# Editing a nanobody against the flagellar chaperone FliS

The helical surface of FliS, a flagellar secretion chaperone from Bacillales, mixes greasy leucines and aromatic rings with threonines and charged side chains. A nanobody must cover the nonpolar parts while finding partners for the polar groups it buries. All structures and binding effects here are computed, not measured, and may be mistaken.

Target sequence: MQNAIQQQYLKVQVETASPGELTLLLYQGMVKSLLLAKSQFAQGNFEAMNESLHKVRAIISELIITLNMDYPIANDLRQLYEFYNRYIAEFMIKRKESMLDDVLEFARGLAETWKKAISSLKTGEQHG

Starting nanobody: QVQLQESGGGLVQPGGSLRLSCAASGDISNIRVVGWYRQAPGHQRELVAVKISDVLELYTESVKGRFTISRDNARKMVYLQMNSLKPEDTAVYYCNARPPDQLRLLPPGEQYWGQGTQVTVSS

A model of the two together, with the target as the first chain:
Amino acid sequence: MQNAIQQQYLKVQVETASPGELTLLLYQGMVKSLLLAKSQFAQGNFEAMNESLHKVRAIISELIITLNMDYPIANDLRQLYEFYNRYIAEFMIKRKESMLDDVLEFARGLAETWKKAISSLKTGEQHG
Amino acid sequence: QVQLQESGGGLVQPGGSLRLSCAASGDISNIRVVGWYRQAPGHQRELVAVKISDVLELYTESVKGRFTISRDNARKMVYLQMNSLKPEDTAVYYCNARPPDQLRLLPPGEQYWGQGTQVTVSS
């Protein structure tokens, strides 16, 4: 399900001809903050970990707010963002490490998918 | 429509500091992303710093630790604090504002540019 959403997202992004570079920066910021949170979790530094996860949730909220709802895939993507935003909050209470790994996999999947989409657009776009 | 006007450029010695300001006017309700770009003679315009809402600030490698982008929404201002200036920072600096780009077509007319302010770092 998640992989299918990511593949449809890639397809629609190529069709919109958007460079998507700013969105890629947000996804990469999520990955960076999640990697930091994972390290802080392993160290038992839960106050710092929560700070890092609040940044991840703020980035997800920005993605939800700015999502262009003119495309059908946007509904699926919004639901996925909303799910992981809640899932991070649940992790902060339960502190089950596998939940953090799930969120990191999600963020990496988005970043990798989007990076491919941007490469596709740059290859096909000709400017003088 | 959004209009941007930069100020604060000038001549400064290496190691000095400048603070660039960018005043925004018009309807800024859709402006989630602000940035600073620069263009030296004979070069393409390049990203210096970008600020995405309150959630992310990024800098080109050559200015990390020396430059800070900030935004004052109440005053409709964007700033670039430039410290430890080097001759290679010499360029025309442009303020930029744009909407988010998630599933959006971004034609050239959908982002806004200021007219630029000259920064010259020289002995």
């Amino acid at each position: 399900m998640q992989n299918a959403i990511q593949q449809q997202y890639l397809k629609v992004q190529v069709e919109t001809a958007s460079p998507g570079e700013l969105t890629l920066l947000l996804y990469q910021g999520m990955v960076k903050s999640l990697l930091l949170a994972k390290s802080q979790f392993a160290q038992g530094n839960f106050e710092a970990m929560n700070e890092s996860l609040h940044k991840v949730r703020a980035i997800i909220s920005e993605l939800i707010i700015t999502l262009n709802m003119d495309y059908p895939i946007a509904n699926d993507l919004r639901q996925l963002y909303e799910f992981y935003n809640r899932y991070i909050a649940e992790f902060m209470i339960k502190r089950k490490e596998s939940m953090l790994d799930d969120v990191l996999e999600f963020a990496r999947g988005l970043a990798e998918t989007w990076k491919k989409a941007i490469s596709s657009l740059k290859t096909g776009e000709q400017h003088g | 429509q959004v209009q941007l006007q930069e100020s604060g450029g000038g001549l400064v010695q290496p190691g000095g500091s400048l603070r660039l300001s960018c005043a925004a006017s018009g309807d800024i309700s859709n402006i989630r992303v602000v940035g600073w770009y620069r263009q030296a003679p004979g070069h393409q315009r390049e990203l210096v710093a970008v600020k995405i809402s309150d959630v992310l600030e990024l800098y080109t490698e050559s200015v990390k630790g020396r430059f800070t982008i900030s935004r004052d929404n109440a005053r409709k201002m964007v700033y670039l604090q430039m410290n430890s200036l080097k001759p290679e920072d010499t360029a025309v600096y442009y303020c930029n504002a744009r909407p988010p780009d998630q599933l959006r077509l971004l034609p050239p007319g959908e982002q806004y540019w200021g007219q630029g302010t000259q920064v010259t770092v020289s002995s």

Numbering runs sequentially along each chain and follows no antibody scheme. Edits are always to the binder, and target residues are marked as such.

## Round 1: P100H and E110P

In CDR3, P100 rests on target T66, while E110 has no steady contact. Per the model, the pair probably boosts affinity greatly, and this design becomes the current lead.

H100 keeps target T66, adds P19 and L22, and hydrogen-bonds to T23; P110 stays clear of the target. The pose also shifts, and neither edit can be credited alone.

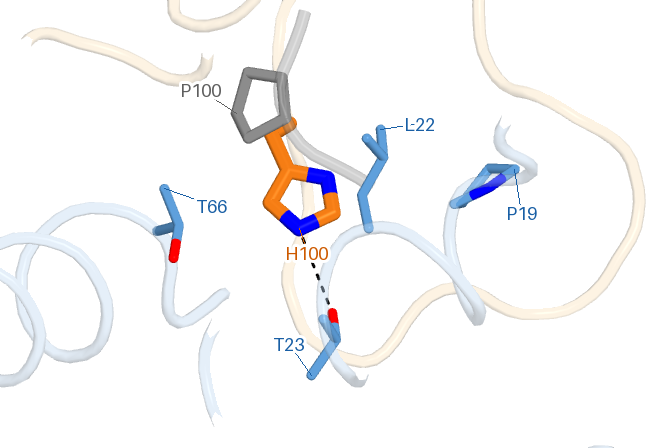
P100H, with the old side chain gray, the new one orange, and target P19, L22, T23 and T66 blue. Dashes in these pictures mark polar contacts in a single prediction; the text follows the consensus of the predictions, so the two can differ.

## Round 2: L105Y

Consider L105Y, which replaces a CDR3 leucine lying against target W114 and L121. Relative to the current lead, predicted affinity is sharply lowered.

Tyrosine touches the same residues, though binder D101 loses contact with target Y71. The larger, polar-tipped ring may fit this nonpolar patch poorly.

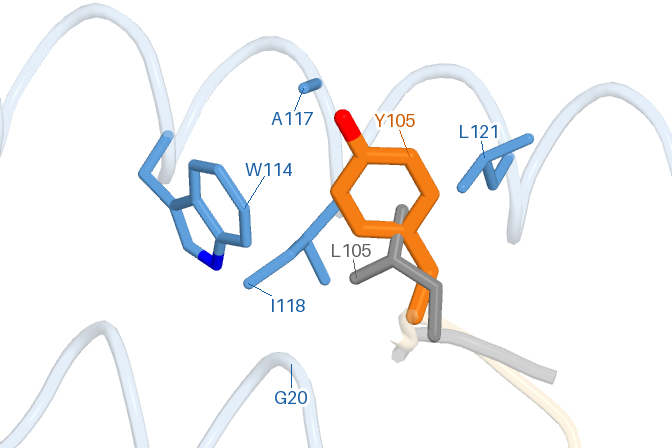
L105Y beside target W114, A117, I118 and L121.

## Round 3: I52Q

I52, in CDR2, contacts target L22 and L26. Variant I52Q gives a predicted affinity gain and becomes the current lead.

Glutamine leaves the leucines to lie against target E62 and hydrogen-bond to it. Binder R32 gains contact with target I65 and T66, and binder D101 bonds to target Y71. The benefit may come from this wider settling as much as from the amide.

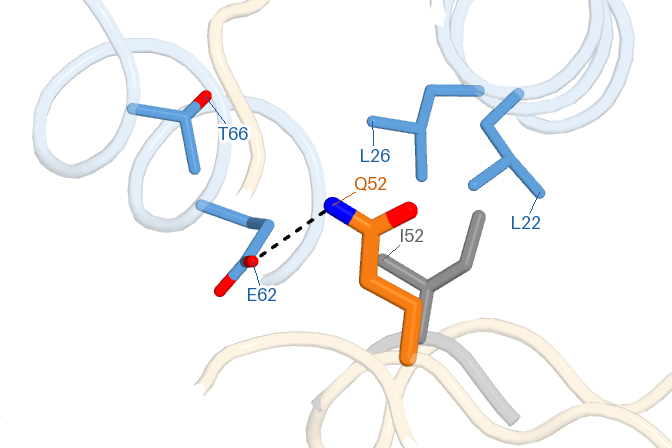
I52Q with target L22, L26, E62 and T66.

## Round 4: L106V

L106, in CDR3, leans on target L121. Here is what L106V does in the model: it lowers affinity.

Valine touches target Y9 instead, and binder R104 loses its hold on target P19 and G20. Leucine's extra reach may help keep the loop seated.

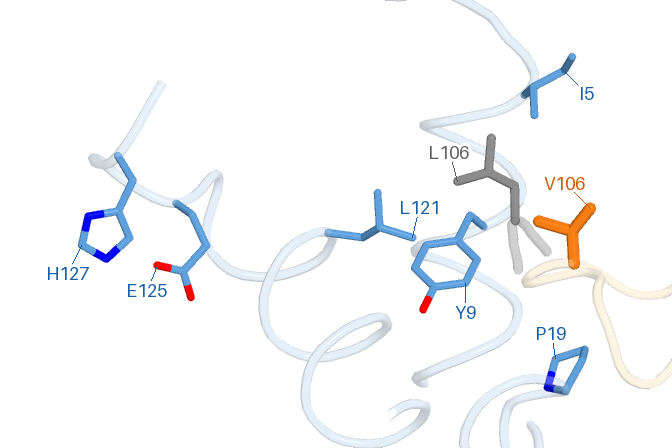
L106V with target Y9, P19 and L121.

## Round 5: Q102F

Q102, in CDR3, nestles among target L63, T66, L67 and Y81, hydrogen-bonding to all but L67, and its backbone bonds to target T23. Per the model, Q102F probably lowers affinity severely.

The variant cannot be placed reliably, so its contacts are unknown. A phenyl ring cannot replace the amide's hydrogen bonds and may be too bulky here.

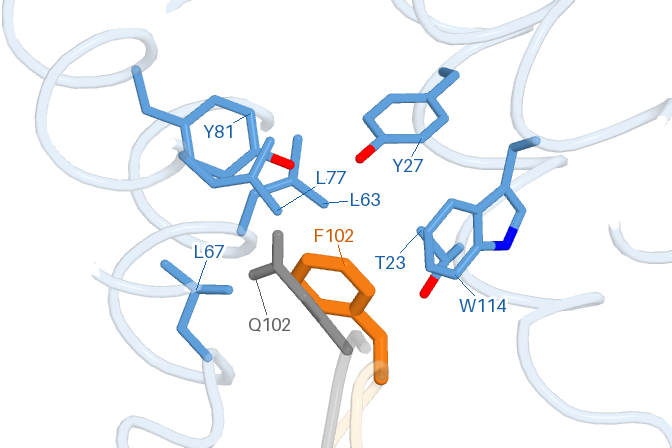
Q102F with target T23, L63, L67 and Y81.

## Round 6: S53P

Consider S53P, at a CDR2 serine that touches and hydrogen-bonds to target E62. Predicted affinity falls below that of the current lead.

Proline makes no lasting contact, and binder L56 lets go of target L26. With neither a hydroxyl nor a backbone NH, proline has no hydrogen bond to offer the carboxylate, which plausibly explains the loss.

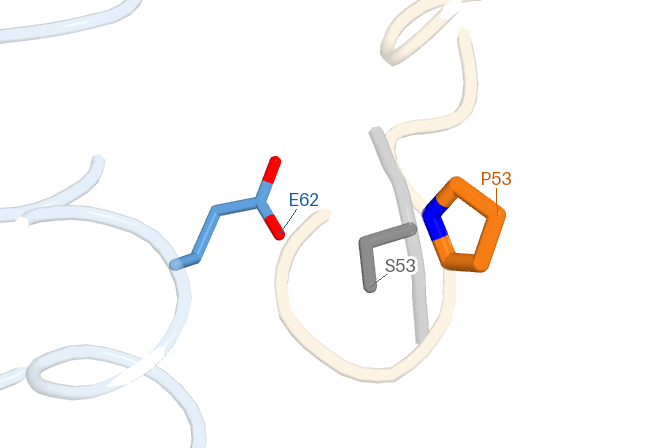
S53P next to target E62.

## Round 7: D101R

D101, in CDR3, hydrogen-bonds to N68 and Y71 in a target loop and lies against the tyrosine. Variant D101R gives a large predicted affinity loss.

Arginine only grazes target residues I65 through N68, and binder Q102 loses its backbone bond to target T23. A long, positive donor seems a poor substitute for a short, negative acceptor.

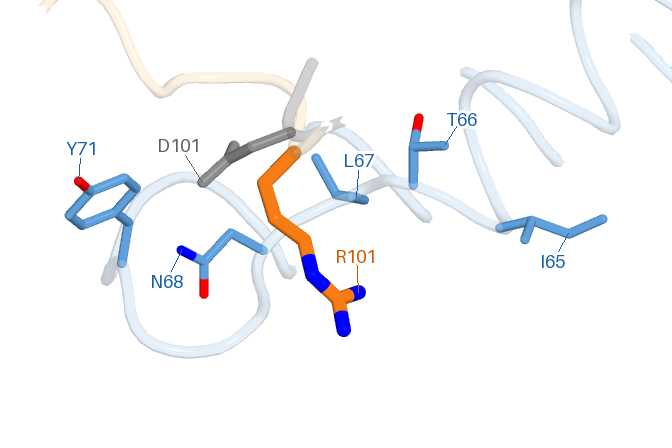
D101R with target I65, T66, L67, N68 and Y71.

## Round 8: H100G

H100 contacts target P19, L22 and T66 and bonds to T23. Here is what H100G does in the model: it leaves affinity about unchanged, so the current lead keeps histidine.

Glycine just brushes target T66, and binder D101 loses its hydrogen bonds. New contacts, from binder L47 to target A17 and binder L56 to target L22, may compensate. The ring appears dispensable, a caution against crediting it for round 1.

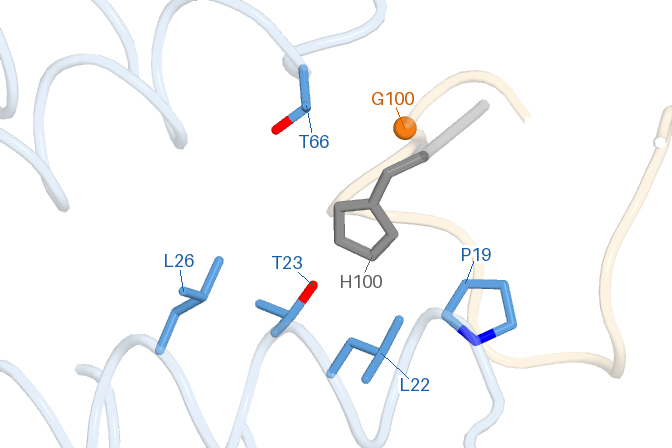
H100G with target P19, L22, T23, L26 and T66.

## Round 9: V50T

V50, in CDR2, lightly touches target A17 and L22. Per the model, V50T probably lowers affinity.

Threonine has no steady contact, and binder Y37 loses its bond to the backbone of target T16. Because the two side chains are similar in shape, the added polarity is the likely problem.

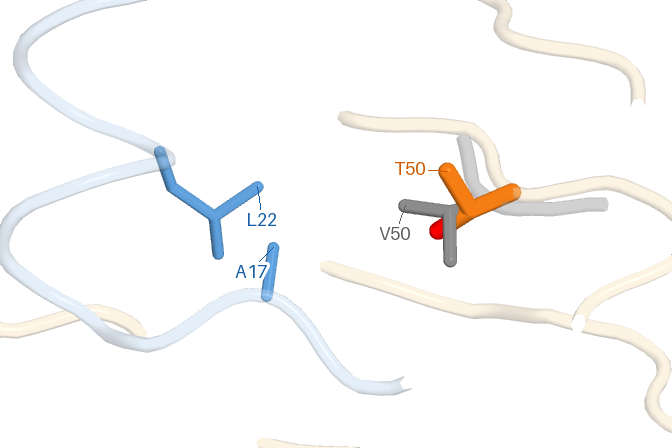
V50T near target A17 and L22.

## Round 10: H100S

Consider H100S, which exchanges the ring touching target P19, L22, T23 and T66 for a small hydroxyl-bearing side chain. Relative to the current lead, predicted affinity is lowered.

Serine retains only target T66. The pose shifts, and binder Y37 and R98 lose bonds to the backbone of target T16 and A17, respectively. Since glycine is tolerated, size alone cannot explain this; the changed pose may.

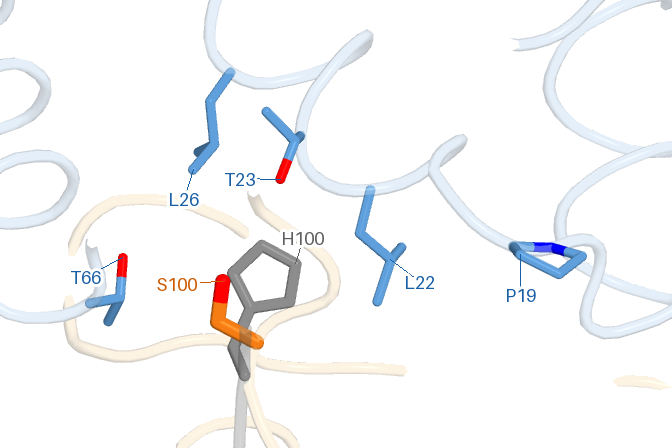
H100S with target P19, L22, T23, L26 and T66.

## Round 11: V50E

V50E puts a charge where valine skims target A17 and L22. The variant gives a predicted affinity loss.

Glutamate makes the same faint contacts, and the bond from binder Y37 to target T16 again disappears. As with threonine, a polar group seems unwelcome beside these nonpolar residues.

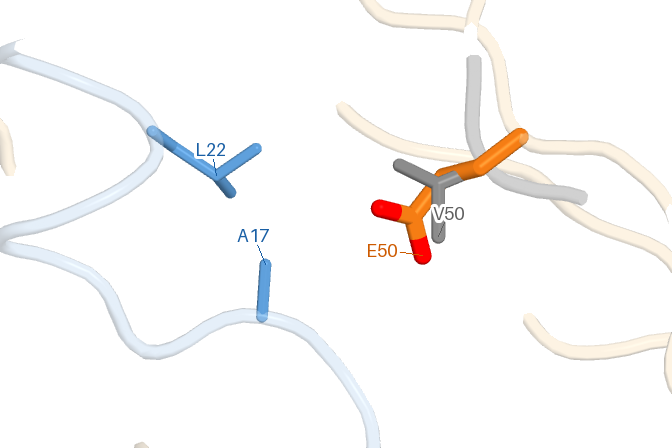
V50E near target A17 and L22.

## Round 12: R32Y and L105A

R32, in CDR1, forms a salt bridge with target E62 and touches I65 and T66; binder L105 lies against target W114 and L121. Here is what the two edits do in the model: they lower affinity steeply.

Y32 keeps target I65 and T66 but forfeits the salt bridge. A105 keeps target W114 and gains a backbone bond to G20, but no longer reaches L121. Either loss could be responsible, and this round cannot separate them.

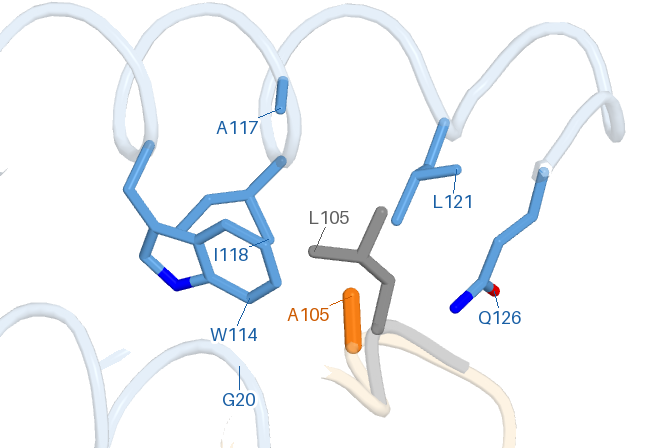
L105A with target G20, W114, A117 and L121.

## Round 13: Q52L

Q52 touches and hydrogen-bonds to target E62. Per the model, Q52L probably does not alter affinity appreciably, and the current lead keeps glutamine.

Leucine contacts target L26 and E62 without the hydrogen bond, so that bond appears optional. Unlike the original isoleucine, both glutamine and leucine reach target E62 and lack a branch next to the backbone, suggesting that shape matters more than polarity.

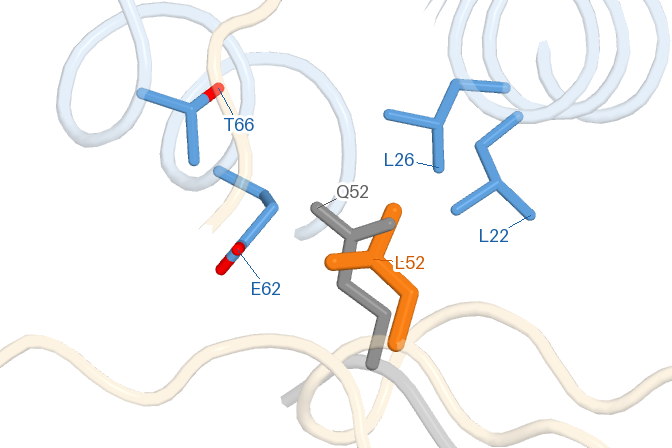
Q52L with target L22, L26, E62 and T66.

## Round 14: V55A and D101Q

Consider V55A with D101Q. V55, in CDR2, covers target A58, I59 and E62, while binder D101 bonds to target N68 and Y71. Predicted affinity drops far below that of the current lead.

No dependable pose emerges. Reduced nonpolar contact at position 55, the missing carboxylate at 101, or both could be the cause.

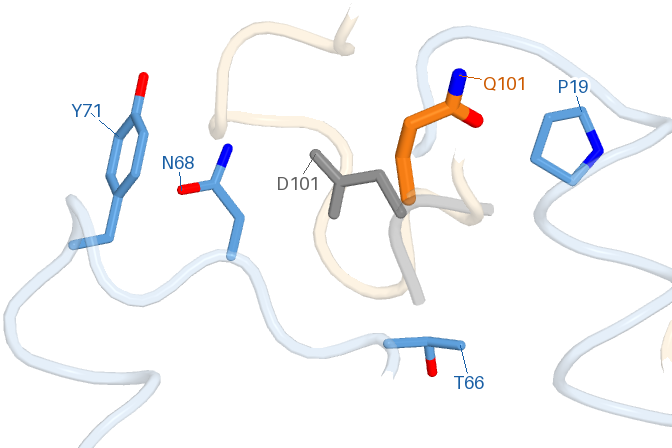
D101Q with target P19, T66, N68 and Y71.

## Round 15: P107G

P107, in CDR3, only glances off target P19. Variant P107G gives a predicted affinity gain and becomes the current lead.

The glycine backbone hydrogen-bonds to target Y9. Removing the proline ring frees a backbone NH and lets the loop bend, either of which could enable that bond.

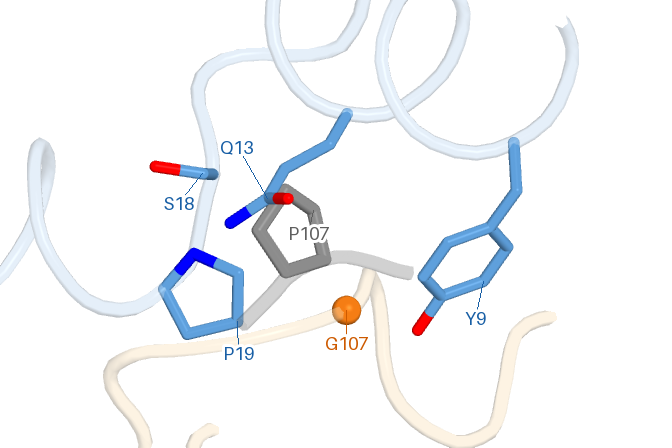
P107G with target Y9, Q13, S18 and P19.

## The resulting design

The best design overall carries I52Q, P100H, P107G and E110P. It is predicted to bind far more strongly than the starting nanobody, with a confidently modelled interface.

Final sequence: QVQLQESGGGLVQPGGSLRLSCAASGDISNIRVVGWYRQAPGHQRELVAVKQSDVLELYTESVKGRFTISRDNARKMVYLQMNSLKPEDTAVYYCNARPHDQLRLLGPGPQYWGQGTQVTVSS

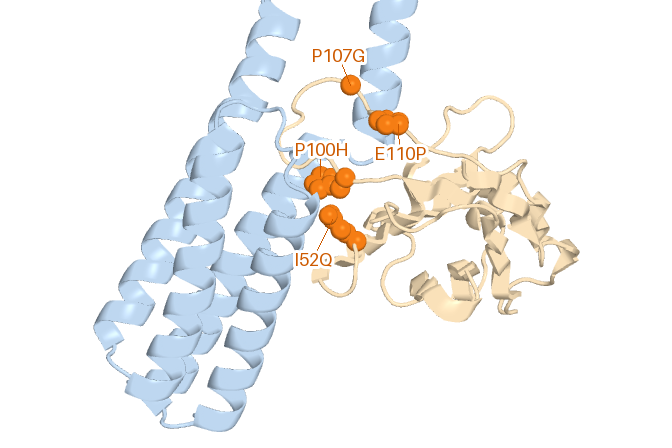
The final complex, with FliS pale blue, the nanobody pale orange, and side chains that differ from the start as orange spheres.

## What FliS wants from a binder

The predictions favor a CDR3 that pairs compact polar groups with aliphatic packing. Binder D101 offers a short acceptor to target N68 and Y71, and binder Q102 an amide among target L63, T66 and Y81. Leucines at 105 and 106 cover target L121, with the first also meeting W114. Glycine is preferred to proline at 107, while position 100 accepts histidine or glycine more readily than serine.

Around target E62, the predictions favor serine at binder position 53 and glutamine or leucine at 52. Binder R32 and V55 also contact this glutamate and seem worth keeping, though neither is tested alone. Valine suits position 50 despite its faint contacts.

The models argue most strongly against aromatic rings at binder positions 102 and 105 and arginine at 101. They also disfavor proline at 53, polar side chains at 50, and shortening 106 to valine.